# Designing a minibinder against a CdiI immunity protein

The target is a CdiI immunity protein domain-containing protein from Rhodobacterales.

Target sequence: MMVDLRTQAWLDDMFIYGGGNVYGPPQLKEEIDARGEWAERFRSNFDHVLAERELTASEYEDRTEISFDTDVEFYDYLAKLHHFLFSDGPMP

Starting binder sequence: PSAFMKSLFQALKDVTEAFLAEAEAEGKNPKKVRELRNAIERIDMIIASDEVNEKYDLLTLERYTQSVAKIAAQ

Predicted complex (target, then binder):
């Protein structure tokens, strides 16, 4: 299944700044705090991903190589991540 | 990134490609090969970006340099 352009842009951002061996949630938060216009777009795309809930855990794993057992677990994680990044929540 | 920063990311990409060629020739660590390919793709996407923020592009370069060094040491 093809994802829409906003979801794809978010996946690409997560691949660059939310994945790999040196980018966990604190490092992604540093990029967000530092990169104004990009960060606004990233948040808008993340809000879109959470609102639509069309992206599956399998599609996320295909891009990022990060696995979740279920879509429910995946979206629970994304909600916690969003809270950490934008609302001073605990680290997910 | 600025033209200067793109040249630094390109240099990191070149080094990463050399590590990839070595890992492919050894044929012993498919995870290392995959991680090096992913690093190259990430660097290419950064080079392709039109956004310029020199202070934080330097931080990103430092992080990706550390990332590639860690992968190569596997």
């Amino acid at each position: 299944m093809m994802v829409d352009l906003r979801t794809q842009a978010w996946l690409d951002d997560m691949f660059i700044y939310g994945g790999g061996n040196v980018y966990g949630p604190p490092q992604l938060k540093e990029e967000i705090d530092a990169r104004g216009e990009w960060a606004e777009r990233f948040r808008s795309n993340f809000d879109h991903v959470l609102a639509e809930r069309e992206l599956t855990a399998s599609e996320y794993e295909d891009r990022t190589e990060i696995s979740f057992d279920t879509d429910v677990e995946f979206y629970d994680y994304l909600a916690k991540l969003h809270h950490f990044l934008f609302s001073d929540g605990p680290m997910p | 990134p600025s033209a200067f920063m793109k040249s630094l990311f390109q240099a990191l990409k070149d080094v990463t490609e050399a590590f990839l060629a070595e890992a492919e020739a050894e044929g012993k660590n498919p995870k290392k090969v995959r991680e090096l390919r992913n690093a190259i793709e990430r660097i290419d996407m950064i080079i392709a970006s039109d956004e310029v923020n020199e202070k934080y592009d330097l931080l990103t370069l430092e992080r990706y340099t550390q990332s590639v060094a860690k992968i190569a040491a596997q």

Every structure and binding outcome here comes from computation, not from experiment.

## Round 1

Problem: The starting design is the first reference, the design to beat. Its N38 lies against target F15 and hydrogen-bonds to E65, its E51 grazes target R35 and W38, and its R63 rests on target Y23 and Q27 while salt-bridging E30 and E31. Give a verdict on N38→F, E51→D and R63→H together: tighter, looser or the same predicted binding?

Solution: Much looser. The variant has no reliable bound position, so contacts cannot show which substitution is responsible.

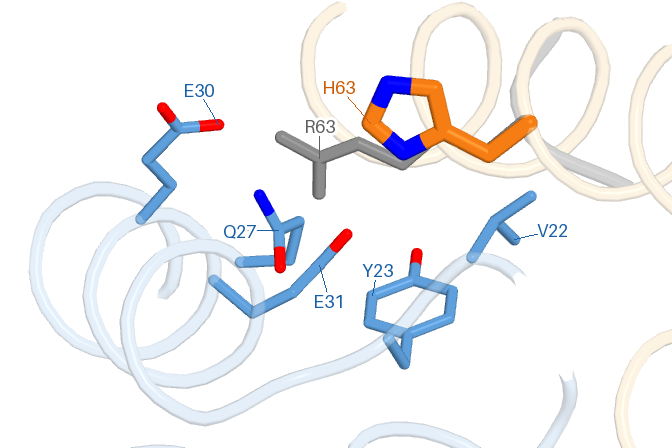
R63→H overlaid on the reference pose, with the old side chain gray, the new one orange and target V22, Y23, Q27, E30 and E31 blue. The close-ups each come from a single predicted structure, whose polar contacts are dashed; a bond that most other predictions lack is treated as absent in the text.

## Round 2

Problem: Binder K70, in helix 3, only brushes target N21 and V22. Would K70→R make predicted binding worse or better?

Solution: Far worse. Arginine brushes the same residues, but binder S67 loses its backbone hydrogen bond to target N21. The bulkier side chain may unsettle the fit against this target loop.

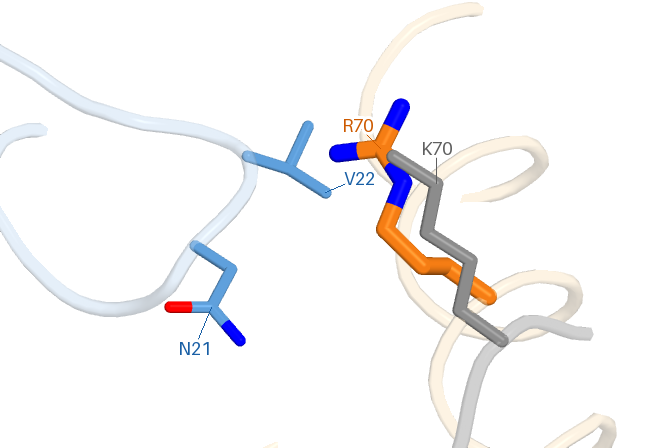
K70→R beside target N21 and V22.

## Round 3

Problem: Binder R42, in helix 2, lies against target F15 and I16 and hydrogen-bonds to the F15 backbone. In the binder's loop, E51 skims target R35 and W38, and N53 bonds to the backbone of target A34. What happens to predicted binding with R42→I, E51→D and N53→S?

Solution: It decreases sharply, and no convincing complex emerges. Isoleucine has no side-chain hydrogen-bond donor to replace arginine's, which may matter, but the loop substitutions could also contribute.

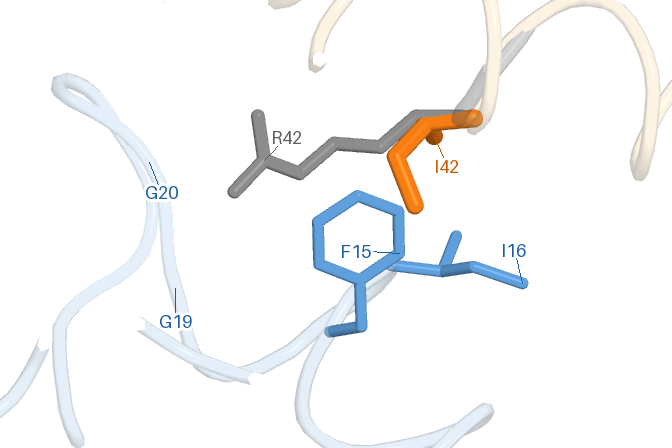
R42→I overlaid on the reference pose, near target F15, I16, G19 and G20.

## Round 4

Problem: Binder N53 hydrogen-bonds to the backbone of target A34. Can N53→D alone be expected to out-bind the reference?

Solution: No, it falls far short, with no dependable pose. Aspartate is about the size of asparagine but lacks its amide donor, so it probably faces a backbone carbonyl with a negative charge and no bond to offer.

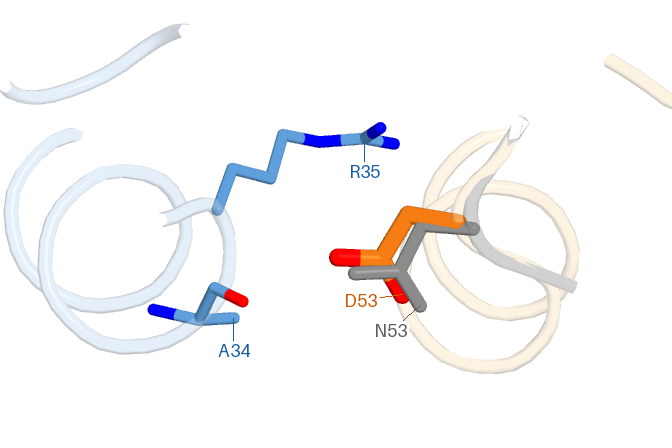
N53→D overlaid on the reference pose, near target A34 and R35.

## Round 5

Problem: Binder E41 touches target F15 and salt-bridges target R63. Binder R42 holds target F15 and I16, while binder Y56 covers target A34 and R35 and bonds to R35 through its backbone. Do E41→R, R42→Y and Y56→L represent an improvement in predicted binding?

Solution: No, a large regression, and the binder's placement becomes uncertain. Repulsion from target R63 and loss of the arginine at binder position 42 are both plausible causes, though neither is isolated.

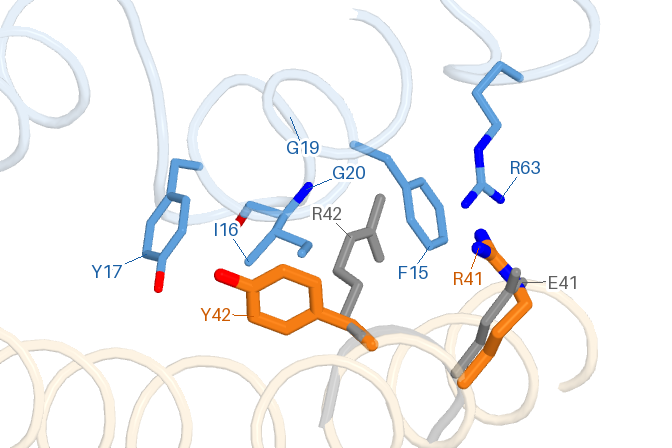
R42→Y and E41→R overlaid on the reference pose, near target F15, I16, Y17, G19, G20 and R63.

## Round 6

Problem: Binder E41 pairs with target R63, and the binder's own R63 pairs with target E30 and E31. Binder Y64, in helix 3, sits against target I16 and Y23 and bonds to the I16 backbone. With E41→K, R63→H and Y64→R, is modelled binding tighter, looser or the same?

Solution: Tighter, and this variant becomes the reference. K41 keeps only the contact with target F15, H63 hydrogen-bonds to target E30 and E31, and R64 bonds to target Q27. Binder Y56 gains a bond to the target A34 backbone, and binder L59 and T60 now meet target E31 and Y17 respectively, although binder S67 lets go of target N21 and V22. Better seating of the early part of helix 3 may outweigh the losses, but no single substitution can take the credit.

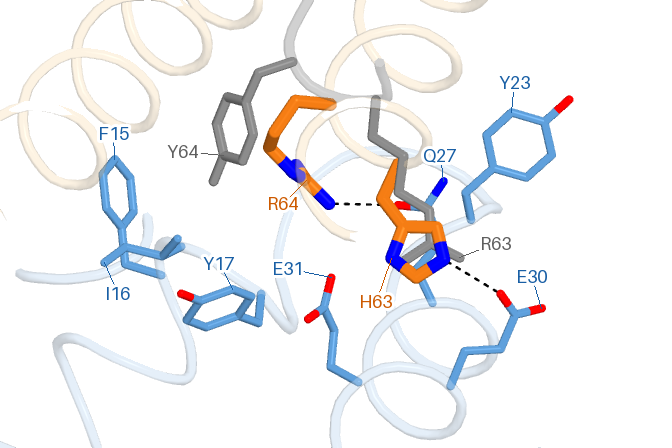
R63→H and Y64→R with target F15, I16, Y17, Y23, Q27, E30 and E31.

## Round 7

Problem: In helix 3, binder Y56 bonds to target A34 and R35, binder L59 leans on target E31, and binder H63 bonds to target E30 and E31. Would Y56→F, L59→Y and H63→Q make computed binding worse or better?

Solution: Much worse, with no trustworthy bound arrangement. A large ring at position 59 might crowd the target helix, but there are no contacts to confirm this.

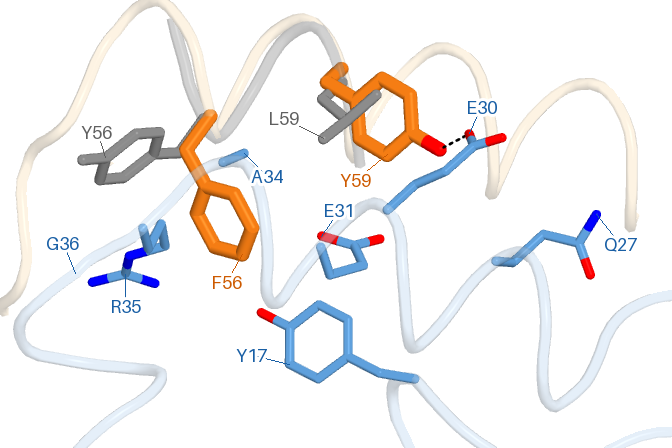
Y56→F and L59→Y with target Y17, Q27, E30, E31, A34, R35 and G36.

## Round 8

Problem: Binder Y56 rests on target A34 and R35, bonds to the A34 backbone, and uses its own backbone to bond to R35. What happens to predicted binding with Y56→G?

Solution: It increases, and G56 joins the reference. Only the backbone bond to target R35 survives at this position, and binder Q66 also loses a bond to target Q27. The contacts do not explain the gain, though removing the ring may let the start of helix 3 settle more comfortably.

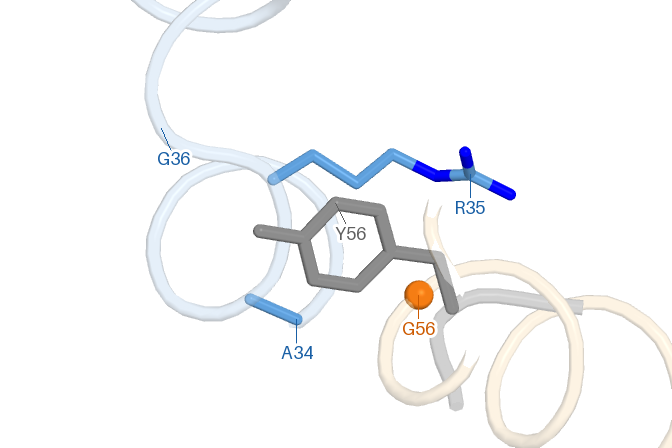
Y56→G beside target A34, R35 and G36.

## Round 9

Problem: In the current reference, binder R64 hydrogen-bonds to the backbone of target G19. Can the R64→H variant out-bind it in the predictions?

Solution: No, it roughly ties, so the reference stays. H64 nestles against target I16 and Y23, bonding to Y23 and the I16 backbone. Binder S67 regains target V22, while binder R42 loses target G19. The gains and losses seem to balance, so a better-connected residue need not improve the whole design.

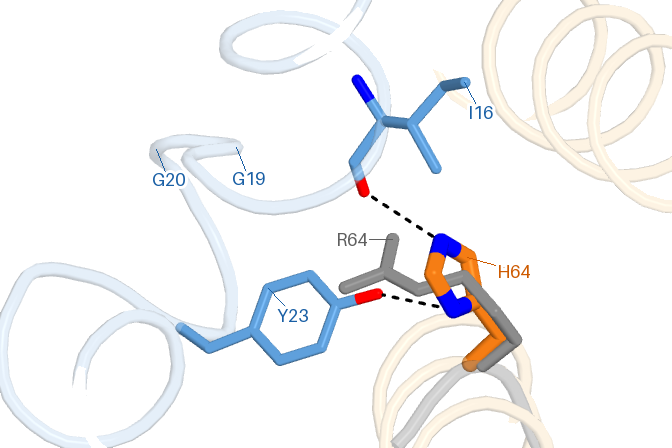
R64→H with target I16, G19, G20 and Y23.

## Round 10

Problem: Binder K41 touches target F15. Binder H63 contacts target Y23, Q27, E30 and E31, hydrogen-bonding to all but Q27, and binder R64 bonds to target G19. Do K41→E, H63→M and R64→H improve predicted binding?

Solution: Yes, and all three enter the reference. E41 restores the salt bridge to target R63, M63 lies across target V22, Y23 and Q27, and H64 meets target I16 and Y23 with a bond to the I16 backbone. Binder S67 bonds to target N21 again and binder K55 reaches target A34, while binder R34 and R42 lose packing against target E65 and G19 respectively.

Since R64→H alone ties, the gain probably involves the restored charge pair, methionine's flexible fit to a largely nonpolar patch, or both.

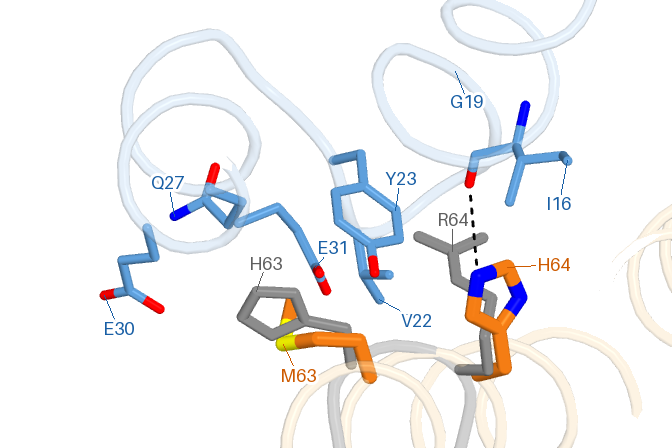
H63→M and R64→H with target I16, G19, V22, Y23, Q27, E30 and E31.

## Round 11

Problem: Binder L59 sits against target E30 and E31. Give a verdict on L59→R: tighter, looser or the same predicted binding?

Solution: Looser. R59 salt-bridges both glutamates but no longer packs against target E31, and binder K55 leaves target A34. The new charge pairs may not repay the cost of shedding water and giving up leucine's close fit.

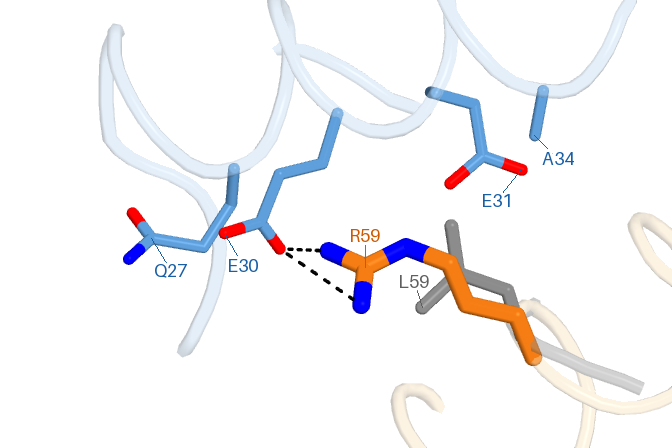
L59→R with target Q27, E30, E31 and A34.

## Round 12

Problem: Binder I46, in helix 2, touches target I16. In helix 3, binder K55 touches target A34, and binder K70 now rests on target N21 and bonds to its backbone. Would I46→L, K55→Q and K70→R make modelled binding worse or better?

Solution: Worse. L46 still meets target I16, but Q55 has no stable partner and R70 only skims target N21 and V22. Binder S67 also loses its bonds to target N21. This echoes round 2 and casts suspicion on K70→R, without clearing the other substitutions.

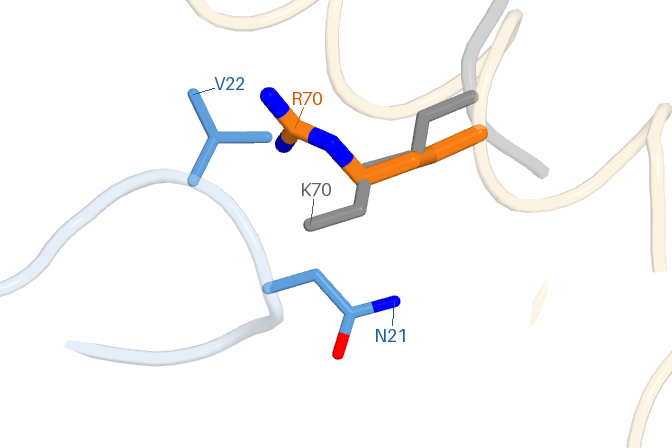
K70→R next to target N21 and V22.

## Round 13

Problem: Binder I46 meets target I16, binder M63 spans target V22, Y23 and Q27, and binder S67 bonds to target N21 and touches V22. What happens to predicted binding with I46→L, M63→Q and S67→L?

Solution: It drops steeply. L46 adds target Y17, and Q63 gains bonds to target E30 and the Q27 backbone while leaving V22. L67 touches target V22 but makes no bond to N21, and binder K70 stops packing there. The new polar contacts apparently cannot make up for a poorer fit to this loop.

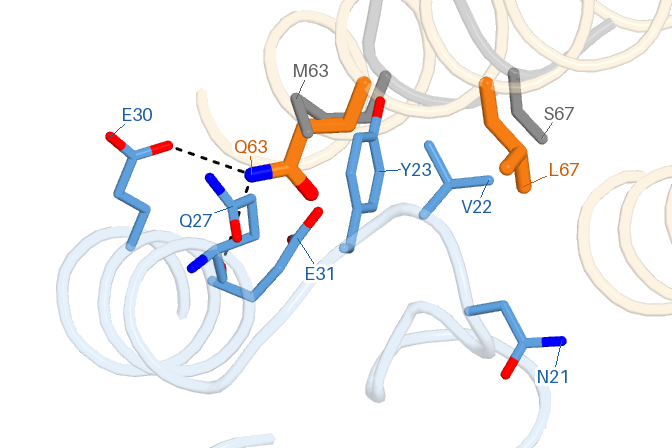
M63→Q and S67→L with target N21, V22, Y23, Q27, E30 and E31.

## Round 14

Problem: Binder R42, I46 and H64 all touch target I16, with R42 bonding to the backbone of target F15 and H64 to that of I16. Can a variant with R42→M, I46→L and H64→F be expected to out-bind the reference?

Solution: No, it falls far short and finds no credible pose. Methionine and phenylalanine preserve bulk but cannot donate side-chain hydrogen bonds, suggesting that this patch needs more than nonpolar cover.

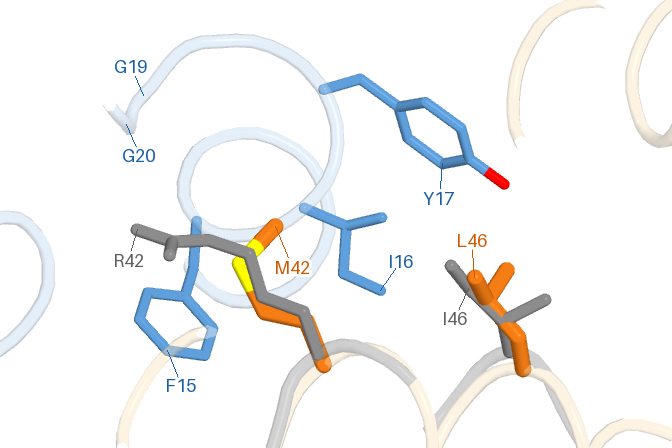
R42→M and I46→L overlaid on the reference pose, near target F15, I16, Y17, G19 and G20.

## Round 15

Problem: Binder R42 and M45 both lie against target F15 and I16, M45 also reaches target D12, and binder G56 bonds through its backbone to target R35. Do R42→A, M45→R and G56→F represent an improvement in computed binding?

Solution: No, a severe regression, with no well-defined complex. Alanine removes most of the side chain at 42, arginine brings charge to a largely nonpolar patch, and phenylalanine returns bulk to 56. Any of these could contribute.

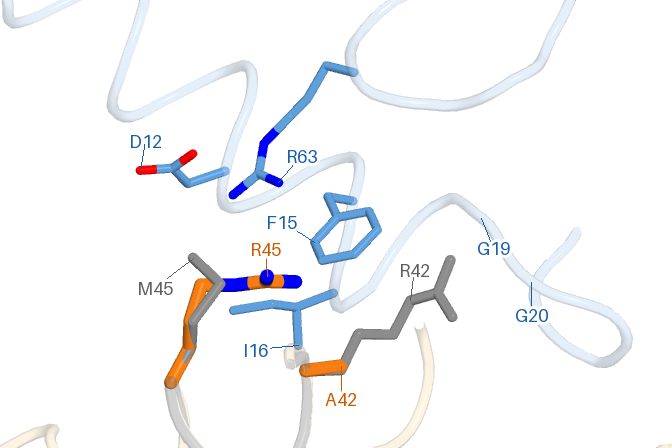
M45→R and R42→A overlaid on the reference pose, near target D12, F15, I16, G19, G20 and R63.

## Round 16

Problem: Binder E41 salt-bridges target R63, binder H64 holds target I16 and Y23, and binder S67 bonds to target N21. With E41→N, H64→R and S67→A, is predicted binding tighter, looser or the same?

Solution: Far looser. N41 keeps target F15 but has no salt bridge, and R64 and A67 make only glancing contact. Binder M63 slips off target V22, although binder I71 picks up target N21. Earlier references tolerate R64 and the missing salt bridge, so the cause may be the loss of serine or the combination.

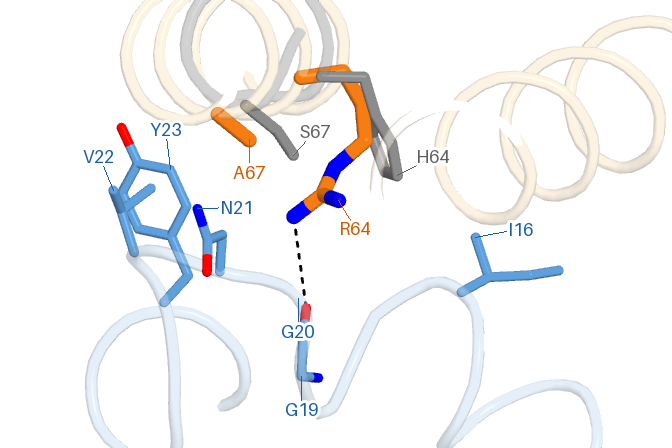
H64→R and S67→A with target I16, G19, G20, N21, V22 and Y23.

## Round 17

Problem: Binder R42 stretches along target F15 and I16 and bonds to the F15 backbone. Would R42→V alone make predicted binding worse or better?

Solution: Far worse, and the binder has no reliable placement. Short, branched valine probably supplies neither arginine's reach nor its hydrogen bond. The same reasoning could extend to isoleucine, tyrosine, methionine and alanine, which all lack arginine's charged, hydrogen-donating tip, though they appear only alongside other substitutions.

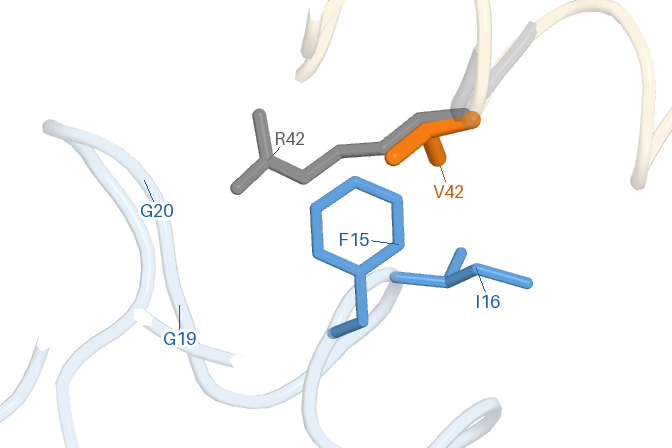
R42→V overlaid on the reference pose, near target F15, I16, G19 and G20.

## The final design

The best design is the reference from round 10, predicted to bind far better than the start and with a confidently modelled interface. Its net substitutions are Y56→G, R63→M and Y64→H, as position 41 returns to glutamate.

Final sequence: PSAFMKSLFQALKDVTEAFLAEAEAEGKNPKKVRELRNAIERIDMIIASDEVNEKGDLLTLEMHTQSVAKIAAQ

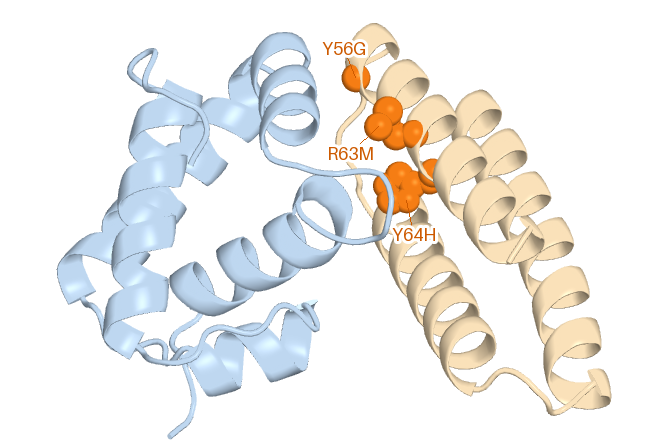
The whole final complex, with the target pale blue, the binder pale orange and the side chains that differ from the start as orange spheres.

## What this target wants

On binder helix 2, the predictions favor covering target F15 and I16 with nonpolar M45 and I46 beside R42, whose long side chain also appears to anchor to the target backbone. Polar partners flank this patch: binder E41 for target R63, and binder R34 and N38 for target E65.

Around target A34 and R35, they favor a neutral hydrogen-bond donor, asparagine, at binder position 53, and glycine over tyrosine at 56. Binder D57 and T60 also engage target R35, though neither is tested.

Further along helix 3, they favor leucine over arginine at 59, despite the target's nearby glutamates. The best combination has flexible, nonpolar methionine at 63 and histidine, a ring that can hydrogen-bond, at 64. Small, polar S67 and the lysine at 70 hold target N21.

The predictions argue against replacing binder R42, making position 53 acidic, or putting arginine at 59 or 70. Nonpolar replacements for S67 also fare badly, although they are tried only in combination. Extra salt bridges or hydrogen bonds do not guarantee better predicted binding, especially when existing contacts are lost along the way.